# Nanobody mutations at the surface of RaiA

The target is the ribosome-associated translation inhibitor RaiA from Denitromonas.

Target sequence: MMHVDIKSQGFEMTPALRNYTLQRLQSSLGRIRDRARHVSVHLSDENGPRGGVDKRCLVAIHIAGGAPVVIEDTREDMYSAIDRVSKRAMNSLMRRLSRTHARRGRESRRPVMDALANTDEPA

Starting nanobody, numbered sequentially along the chain: QVQLVESGGGLVQAGGSLRLSCAASGFTTEYDFMYWYRQAPGKEREWVAAIIPETGATEYADSVKGRFTISRDNAKNTVYLQMNSLKPEDTAVYYCYVIDFGRYWGQGTQVTVSA

Structure prediction before any mutation:
């Protein structure tokens, strides 16, 4: 089972939101959960009652033997932020794992593509 | 206010040892991950080591495995990087990095390994 730790800031976490976050990440990462052993999720409301584009989801995935995969997105709606980040996290992790397999038969490479570059999605 | 303060850098001869410290403060909850990165002149910043404070699990880049050890002192909220058998190619500015609600970098501490 993938260990997921979810924290919130600037608003009260509801059971519905927590359950949605868990289910969405498990659905997105389930095929490779043995590689994504520990996942941290930080949900925050950057501007509070002002509204606008201020609901942020940050997901950090701890991978054995490598730099973390870190994805964040900010939307007007928290569920949308979670959806976007969950999809991007899967895509980023798959790219990371594919590069690792291709690199094994060649000279060493630095793990520069992920957390060093803060491998976030394009703005 | 979140702050990360590195210390312990310096000049050392090849084969020597240094111990870096990263003191973390201003977090409202225990942070989930702590990392060491380094950046040599003209190079991109690269990951070196990681620790998950909750489980104590550690990971290392291949280039430092067996020579470097990351550890945590729970009482002092401080993470350490013990660097042994240092090589000239370990010369870099070393940064601690924490992921919490934000992504936080320390100011860096210079490590210089002379031949």
């Amino acid at each position: 089972m993938m260990h997921v730790d979810i924290k919130s800031q600037g608003f009260e976490m509801t059971p519905a939101l927590r359950n949605y976050t868990l289910q969405r990440l498990q659905s997105s990462l389930g095929r490779i959960r043995d590689r994504a052993r520990h996942v941290s999720v930080h949900l925050s409301d950057e501007n509070g009652p002002r509204g606008g584009v201020d609901k942020r989801c940050l997901v950090a995935i701890h991978i054995a033997g490598g730099a973390p995969v870190v994805i964040e997105d900010t939307r007007e709606d928290m569920y949308s932020a979670i959806d976007r980040v969950s999809k991007r996290a899967m895509n980023s992790l798959m790219r990371r794992l594919s590069r690792t397999h291709a690199r094994r038969g060649r000279e060493s490479r630095r793990p520069v593509m992920d957390a060093l570059a803060n491998t976030d999605e394009p703005a | 206010q979140v702050q990360l303060v590195e210390s312990g850098g310096g000049l050392v001869q090849a084969g020597g040892s240094l111990r870096l410290s990263c003191a973390a403060s201003g977090f409202t909850t225990e942070y989930d991950f702590m990392y060491w990165y380094r950046q040599a002149p003209g190079k991109e910043r690269e990951w070196v080591a990681a620790i998950i404070p909750e489980t104590g699990a550690t990971e290392y880049a291949d280039s430092v495995k067996g020579r470097f050890t990351i550890s945590r002192d729970n009482a002092k909220n401080t993470v350490y990087l013990q660097m042994n058998s240092l090589k000239p190619e370990d010369t870099a500015v070393y940064y601690c990095y924490v992921i919490d609600f934000g992504r936080y970098w320390g100011q860096g501490t210079q490590v210089t390994v002379s031949a």

All structures and binding effects described here, however plausible, are computed predictions and not measurements.

## The CDR1 and CDR3 loops

What F33Y does, in the prediction, is leave binding about as it was. In the binder's CDR1, F33 rests against target H38, S40, A60 and H62. Tyrosine gives up A60 and H62 but hydrogen-bonds to H38, perhaps an even exchange. The starting design remains the template, the best design so far.

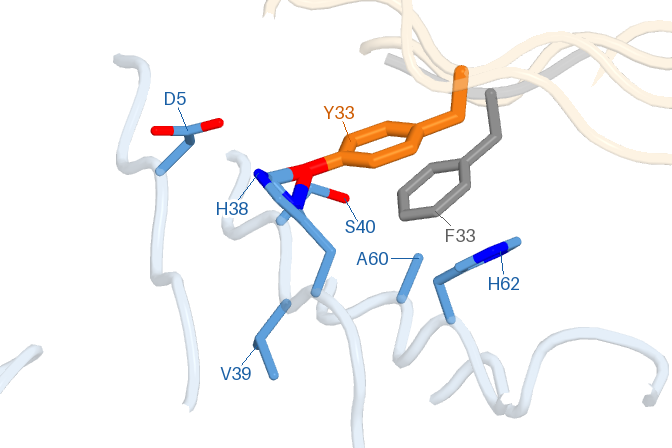
F33Y beside target H38, S40, A60 and H62, with the old side chain gray, the new one orange and target residues blue. Dashes in these pictures mark polar contacts in a single prediction; the text counts only contacts that most of the models share.

The D100L/F101M mutant has far weaker predicted binding than the template and cannot be placed reliably. In CDR3, D100 only grazes the target, whereas F101 lies against target K7, S8, Q9, H42 and L43 and bonds through its backbone to R56. Losing the ring is a plausible cause, although the mutations are not separated.

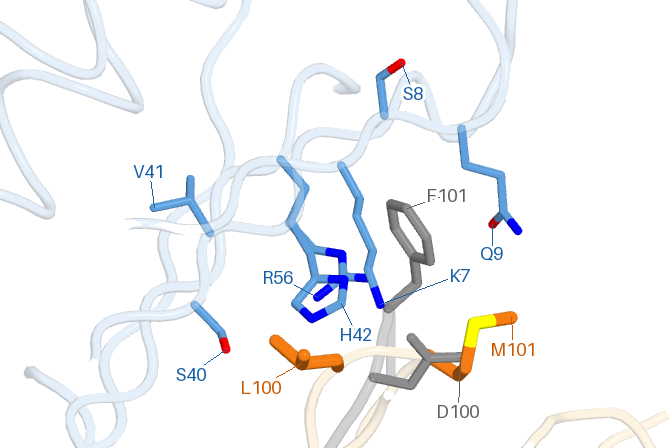
D100L/F101M laid onto the template's pose, near target K7, Q9, H42 and R56.

For Y31D, the model expects binding to rise. Y31 of CDR1 has no lasting contact, while D31 forms a backbone hydrogen bond to target K7. Binder I99 also gains target V70, though F33 and I52 lose some packing. Since the new bond uses the backbone, the smaller, acidic residue may help by letting the loop settle beside the lysine. This mutant becomes the template.

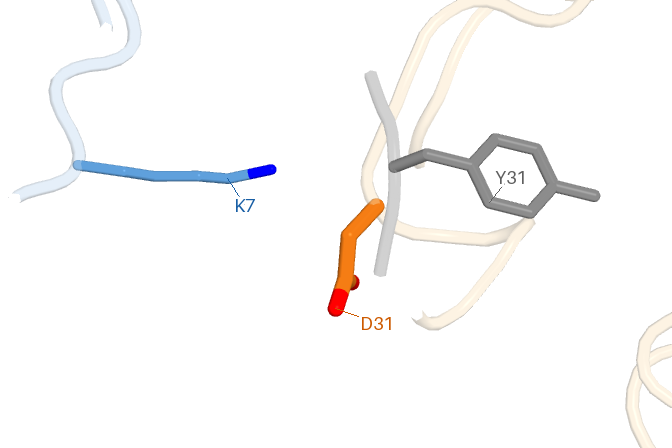
Y31D beside target K7.

## CDR2 and the neighboring loops

With A57S applied, predicted binding is maintained. Neither residue at this CDR2 position engages the target steadily, and a new hydrogen bond from binder E54 to target H3 brings no evident benefit. The template is unchanged.

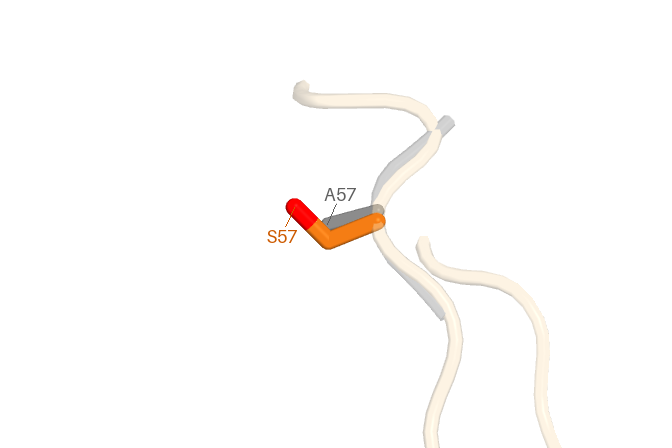
A57S, with no target residue close enough to be drawn.

The E59Y/F101Y mutant seems, by prediction, to bind far less strongly than the template, and no dependable complex emerges. In the template, E59 of CDR2 touches target A64 and hydrogen-bonds to the backbone of G65. Enlarging it while adding a hydroxyl to F101 could disturb either patch.

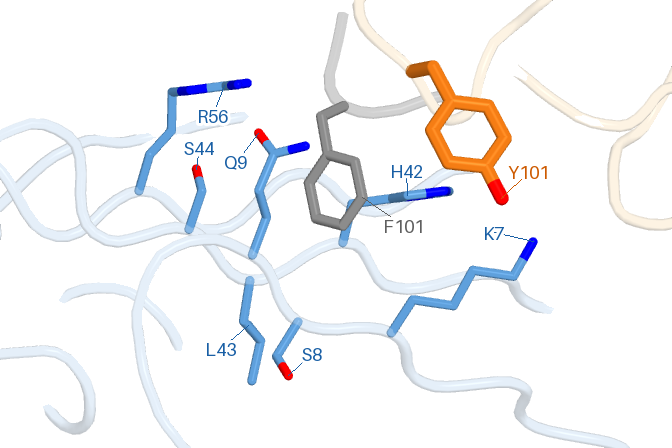
F101Y laid onto the template's pose, near target K7, Q9, H42 and L43.

The computed effect of Y35Q/R103S is to reduce binding sharply, leaving the pose uncertain. The mutations remove the CDR1 ring that meets target P68 and the CDR3 arginine that lies on target V70 and forms a salt bridge with E72. Either loss could be responsible.

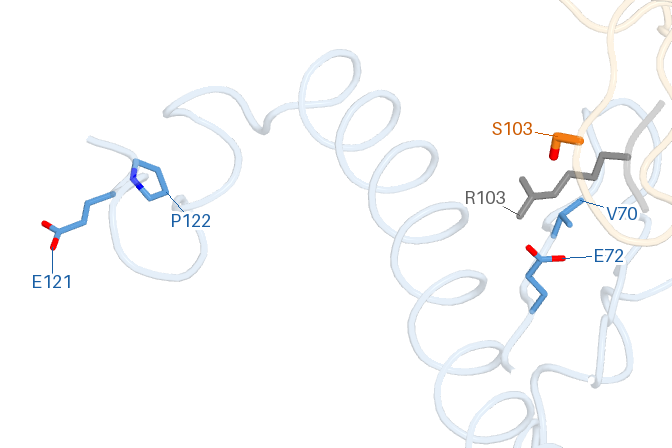
R103S near target V70 and E72.

For the D100G/R103K mutant, modelled binding is weaker than the template's. G100 keeps the backbone hydrogen bond to target H42, and K103 keeps the E72 salt bridge while moving from target V70 to L58. However, binder D32 loses its salt bridge with target K7, and F101 loses L43. Preserving the charge at 103 is apparently not enough, and glycine may loosen the loop.

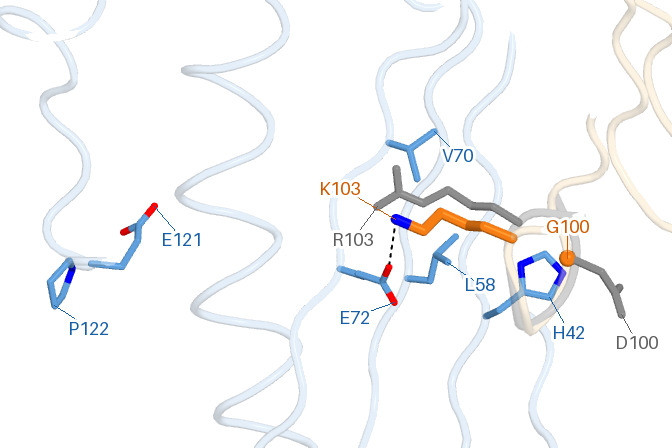
D100G/R103K near target H42, L58, V70 and E72.

For F33L, binding is expected to hold. Leucine touches target H38 and H62, as phenylalanine does in this template, so an aromatic ring appears dispensable here. Gains elsewhere, including a salt bridge from binder E59 to target R37, give no clear advantage, and F33 stays.

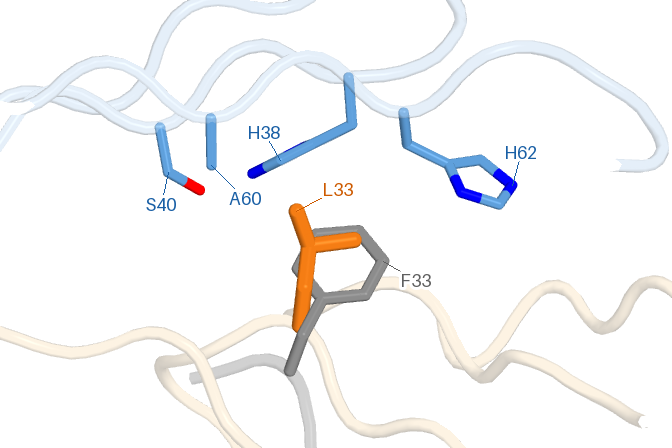
F33L beside target H38, S40, A60 and H62.

## Around target K7, H62 and P68

With E54M/F101Y applied, modelled binding is greatly reduced. Position 54 in CDR2 makes no steady contact before or after, but Y101 retains only target K7 from the phenylalanine's patch. The pose shifts, and binder D31 and D100 lose their backbone hydrogen bonds. The added hydroxyl may fit this site poorly.

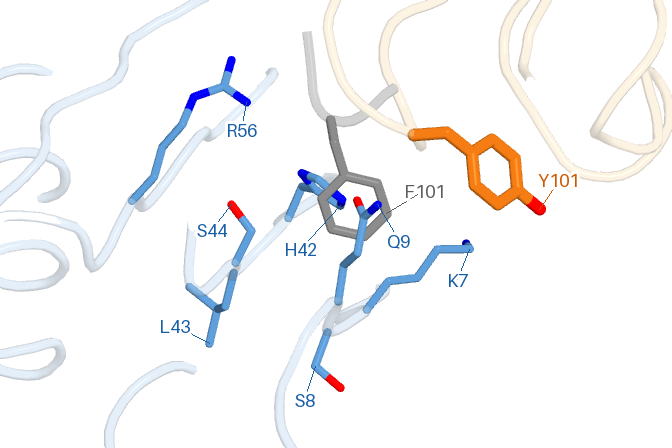
F101Y near target K7, Q9, H42, L43 and R56.

It appears from the model that the A50L mutant binds far less strongly than the template. A50 in CDR2 just brushes target H62, and leucine presses against it, while binder I99 loses V70 and binder E44 nears the like-charged target D114. Crowding is possible, but the contacts do not clearly explain so large a drop.

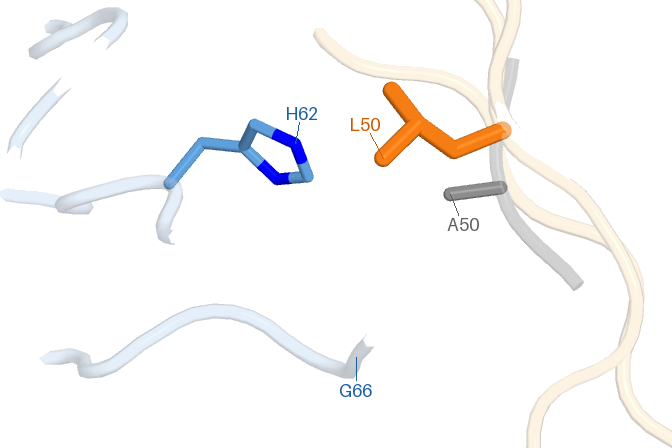
A50L beside target H62 and G66.

What I52V/F101Y is predicted to do is cut binding steeply. Shortening I52 in CDR2 removes its faint contact with target H38 and H62. Y101 bonds through its backbone to target H42 but again keeps only K7 of its former packing, and the pose shifts. This recurrence casts suspicion on the tyrosine, although it is never tested alone.

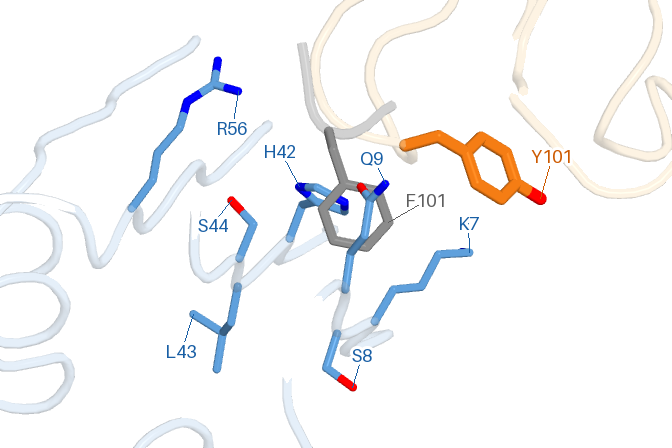
F101Y among target K7, S8, Q9 and H42.

The predicted binding of the I52V/I99D mutant is far weaker than the template's, with no trustworthy pose. I99 of CDR3 sits on target A60, P68 and V70. Burying a carboxylate against these nonpolar residues is probably costly, though I52V may contribute.

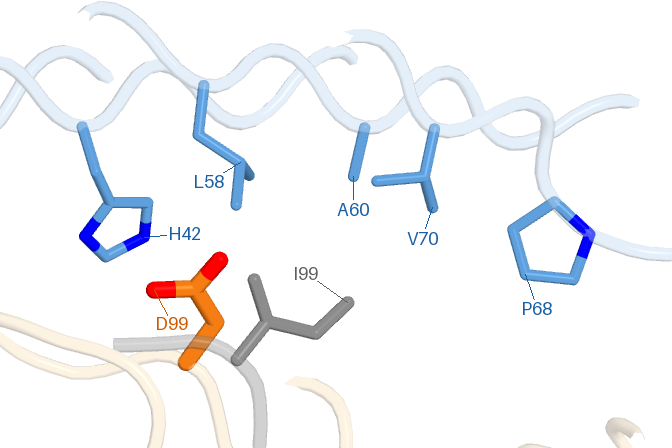
I99D near target L58, A60, P68 and V70.

For Y35F/I99V, the model expects binding to rise. F35 keeps the contact with target P68 without the hydroxyl, and the shorter V99 trades target A60 and P68 for L58 while retaining V70. The pose shifts: binder F33 regains S40 and A60, and D32 exchanges its K7 salt bridge for a hydrogen bond to H42. Trimming both side chains may allow a closer nonpolar fit, but neither mutation can be credited alone. Both enter the template.

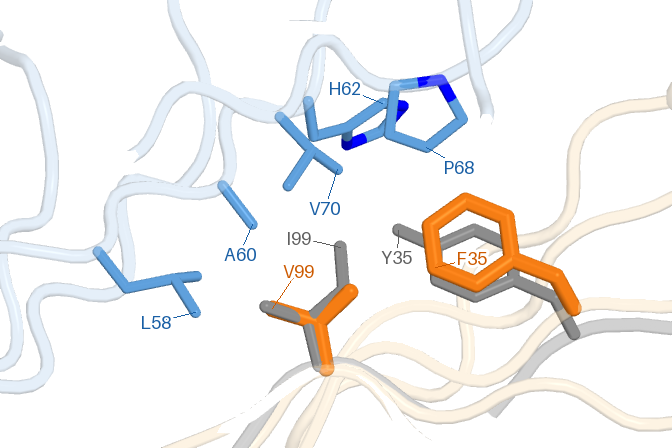
Y35F/I99V near target L58, A60, H62, P68 and V70.

## Around target H38 and H42

With F33Y applied to this template, computed binding is much reduced. F33 now nestles among target H38, S40, A60, I61, H62 and P68. Tyrosine hydrogen-bonds to the H38 backbone but loses I61 and P68. The same mutation is neutral in the starting design, which suggests that the more enclosed site has no room for a hydroxyl.

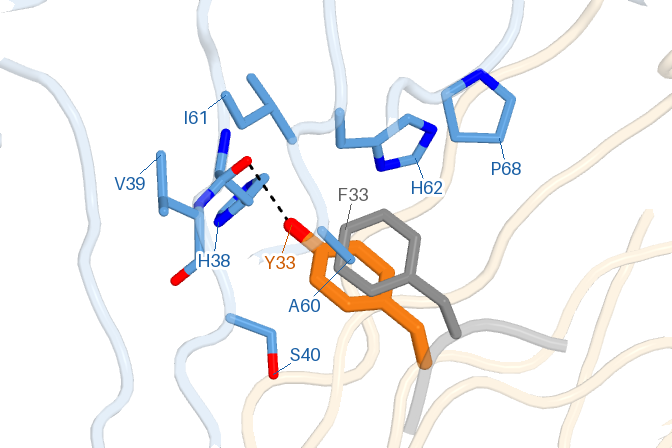
F33Y among target H38, S40, A60, I61, H62 and P68.

The F101G mutant seems to bind far less strongly than the template in the model, which finds no convincing placement for it. Glycine removes the ring that spans target K7 to Q9, H42 and L43, and makes the loop more flexible. As a single mutation, it gives the most direct evidence that F101 anchors the complex.

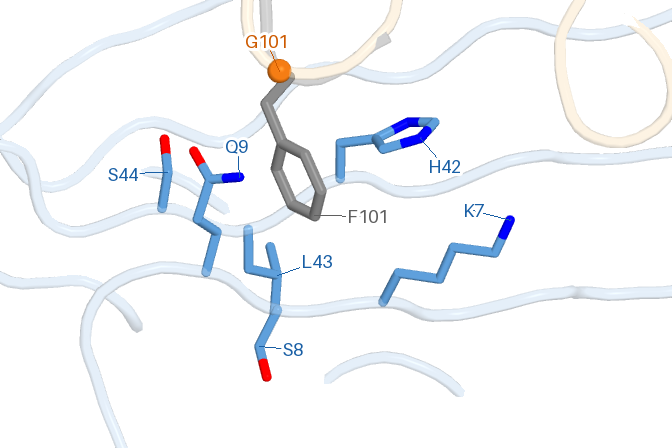
F101G laid onto the template's pose, near target K7, Q9, H42 and L43.

The predicted effect of T29S/D100E is to lower binding greatly. Position 29 in CDR1 stays clear of the target. D100 hydrogen-bonds to target H42 through both backbone and side chain, whereas the longer glutamate abandons these bonds for a salt bridge with K7. The new ion pair seemingly fails to compensate, though T29S could act indirectly.

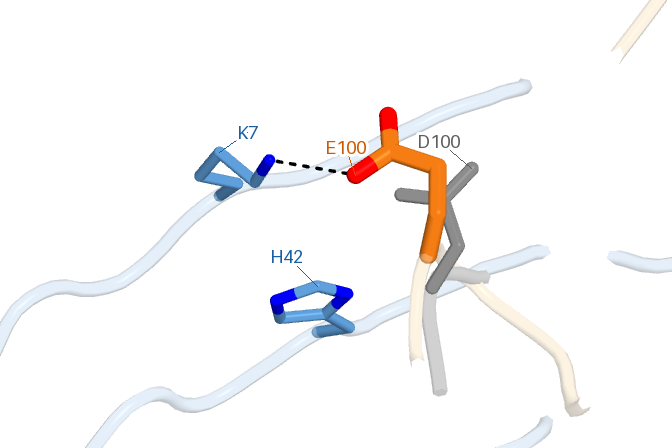
D100E near target K7 and H42.

The F33Y/D100E mutant likewise has far weaker modelled binding than the template. Y33 hydrogen-bonds to target H62 but packs only with H38 and H62, E100 again leaves H42 for K7, and the pose shifts. Because F33Y alone is damaging on this template, the glutamate's share is uncertain.

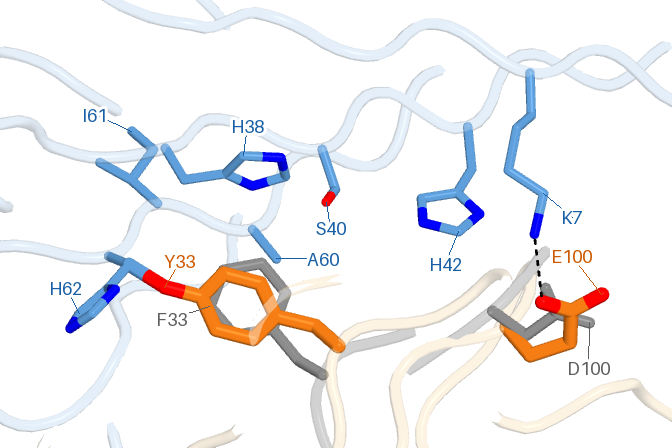
F33Y/D100E near target K7, H38, H42 and H62.

For P53N, binding is expected to fall steeply. P53 in CDR2 leans on target H38, and asparagine loses that contact. Binder F33 and A50 also release target P68, and E59 loses its hydrogen bond to H62, although D31 gains a salt bridge with K7. Proline's rigid ring probably helps hold the loop in shape.

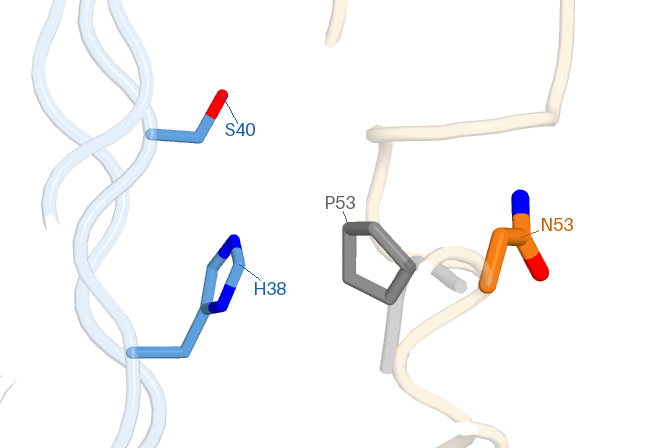
P53N near target H38 and S40.

With F33Y/I52Y applied, predicted binding is greatly reduced. Y33 retains only target H38 and H62, while Y52 keeps H62 but loses the isoleucine's contact with H38. The tyrosines may crowd each other, but F33Y could suffice to explain the loss.

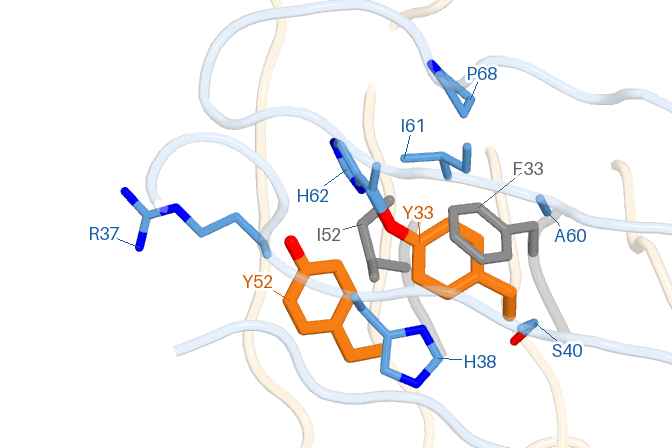
F33Y/I52Y near target H38, A60, H62 and P68.

## The interface as a whole

The best design is Y31D/Y35F/I99V, with a confidently modelled interface and far stronger predicted binding than the starting nanobody.

Final sequence: QVQLVESGGGLVQAGGSLRLSCAASGFTTEDDFMFWYRQAPGKEREWVAAIIPETGATEYADSVKGRFTISRDNAKNTVYLQMNSLKPEDTAVYYCYVVDFGRYWGQGTQVTVSA

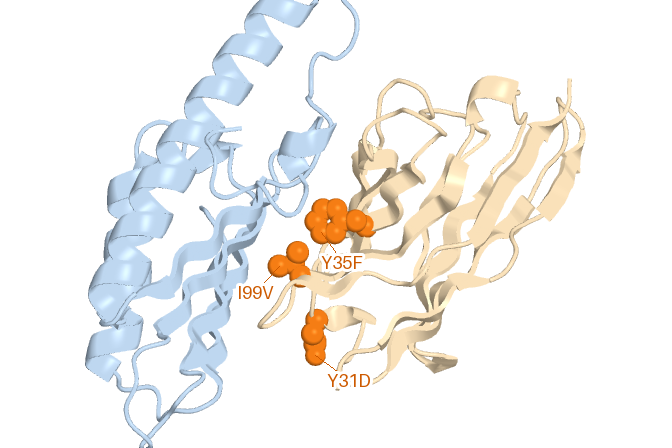
The final complex, with the target pale blue, the binder pale orange and the side chains that differ from the start as orange spheres.

The predictions favor a close, largely nonpolar fit against the target's strands and adjoining loop. The binder needs phenylalanine at 101 for target K7 to Q9, H42 and L43. In the final pose it also benefits from phenylalanine at 33, against the patch around H38, A60 and H62. Phenylalanine at 35 and valine at 99 work as a pair, covering target P68, L58 and V70. In CDR2, a small A50 and a rigid P53 are favored, with I52 alongside the target histidines.

Among polar residues, the predictions prefer aspartate to tyrosine at binder position 31. The best design also retains D32 and D100 for hydrogen bonds to target H42, E59 for H62 and G65, and R103 for the E72 salt bridge.

The mutations to avoid are added bulk at 50, loss of P53 or the F101 ring, and tyrosine at 33 once that site is enclosed. Tyrosine at 101, a negative charge at 99 and glutamate at 100 also look unfavorable, though only paired mutations support this. A new hydrogen bond or salt bridge does not by itself improve predicted binding to this target, particularly when packing is lost with it.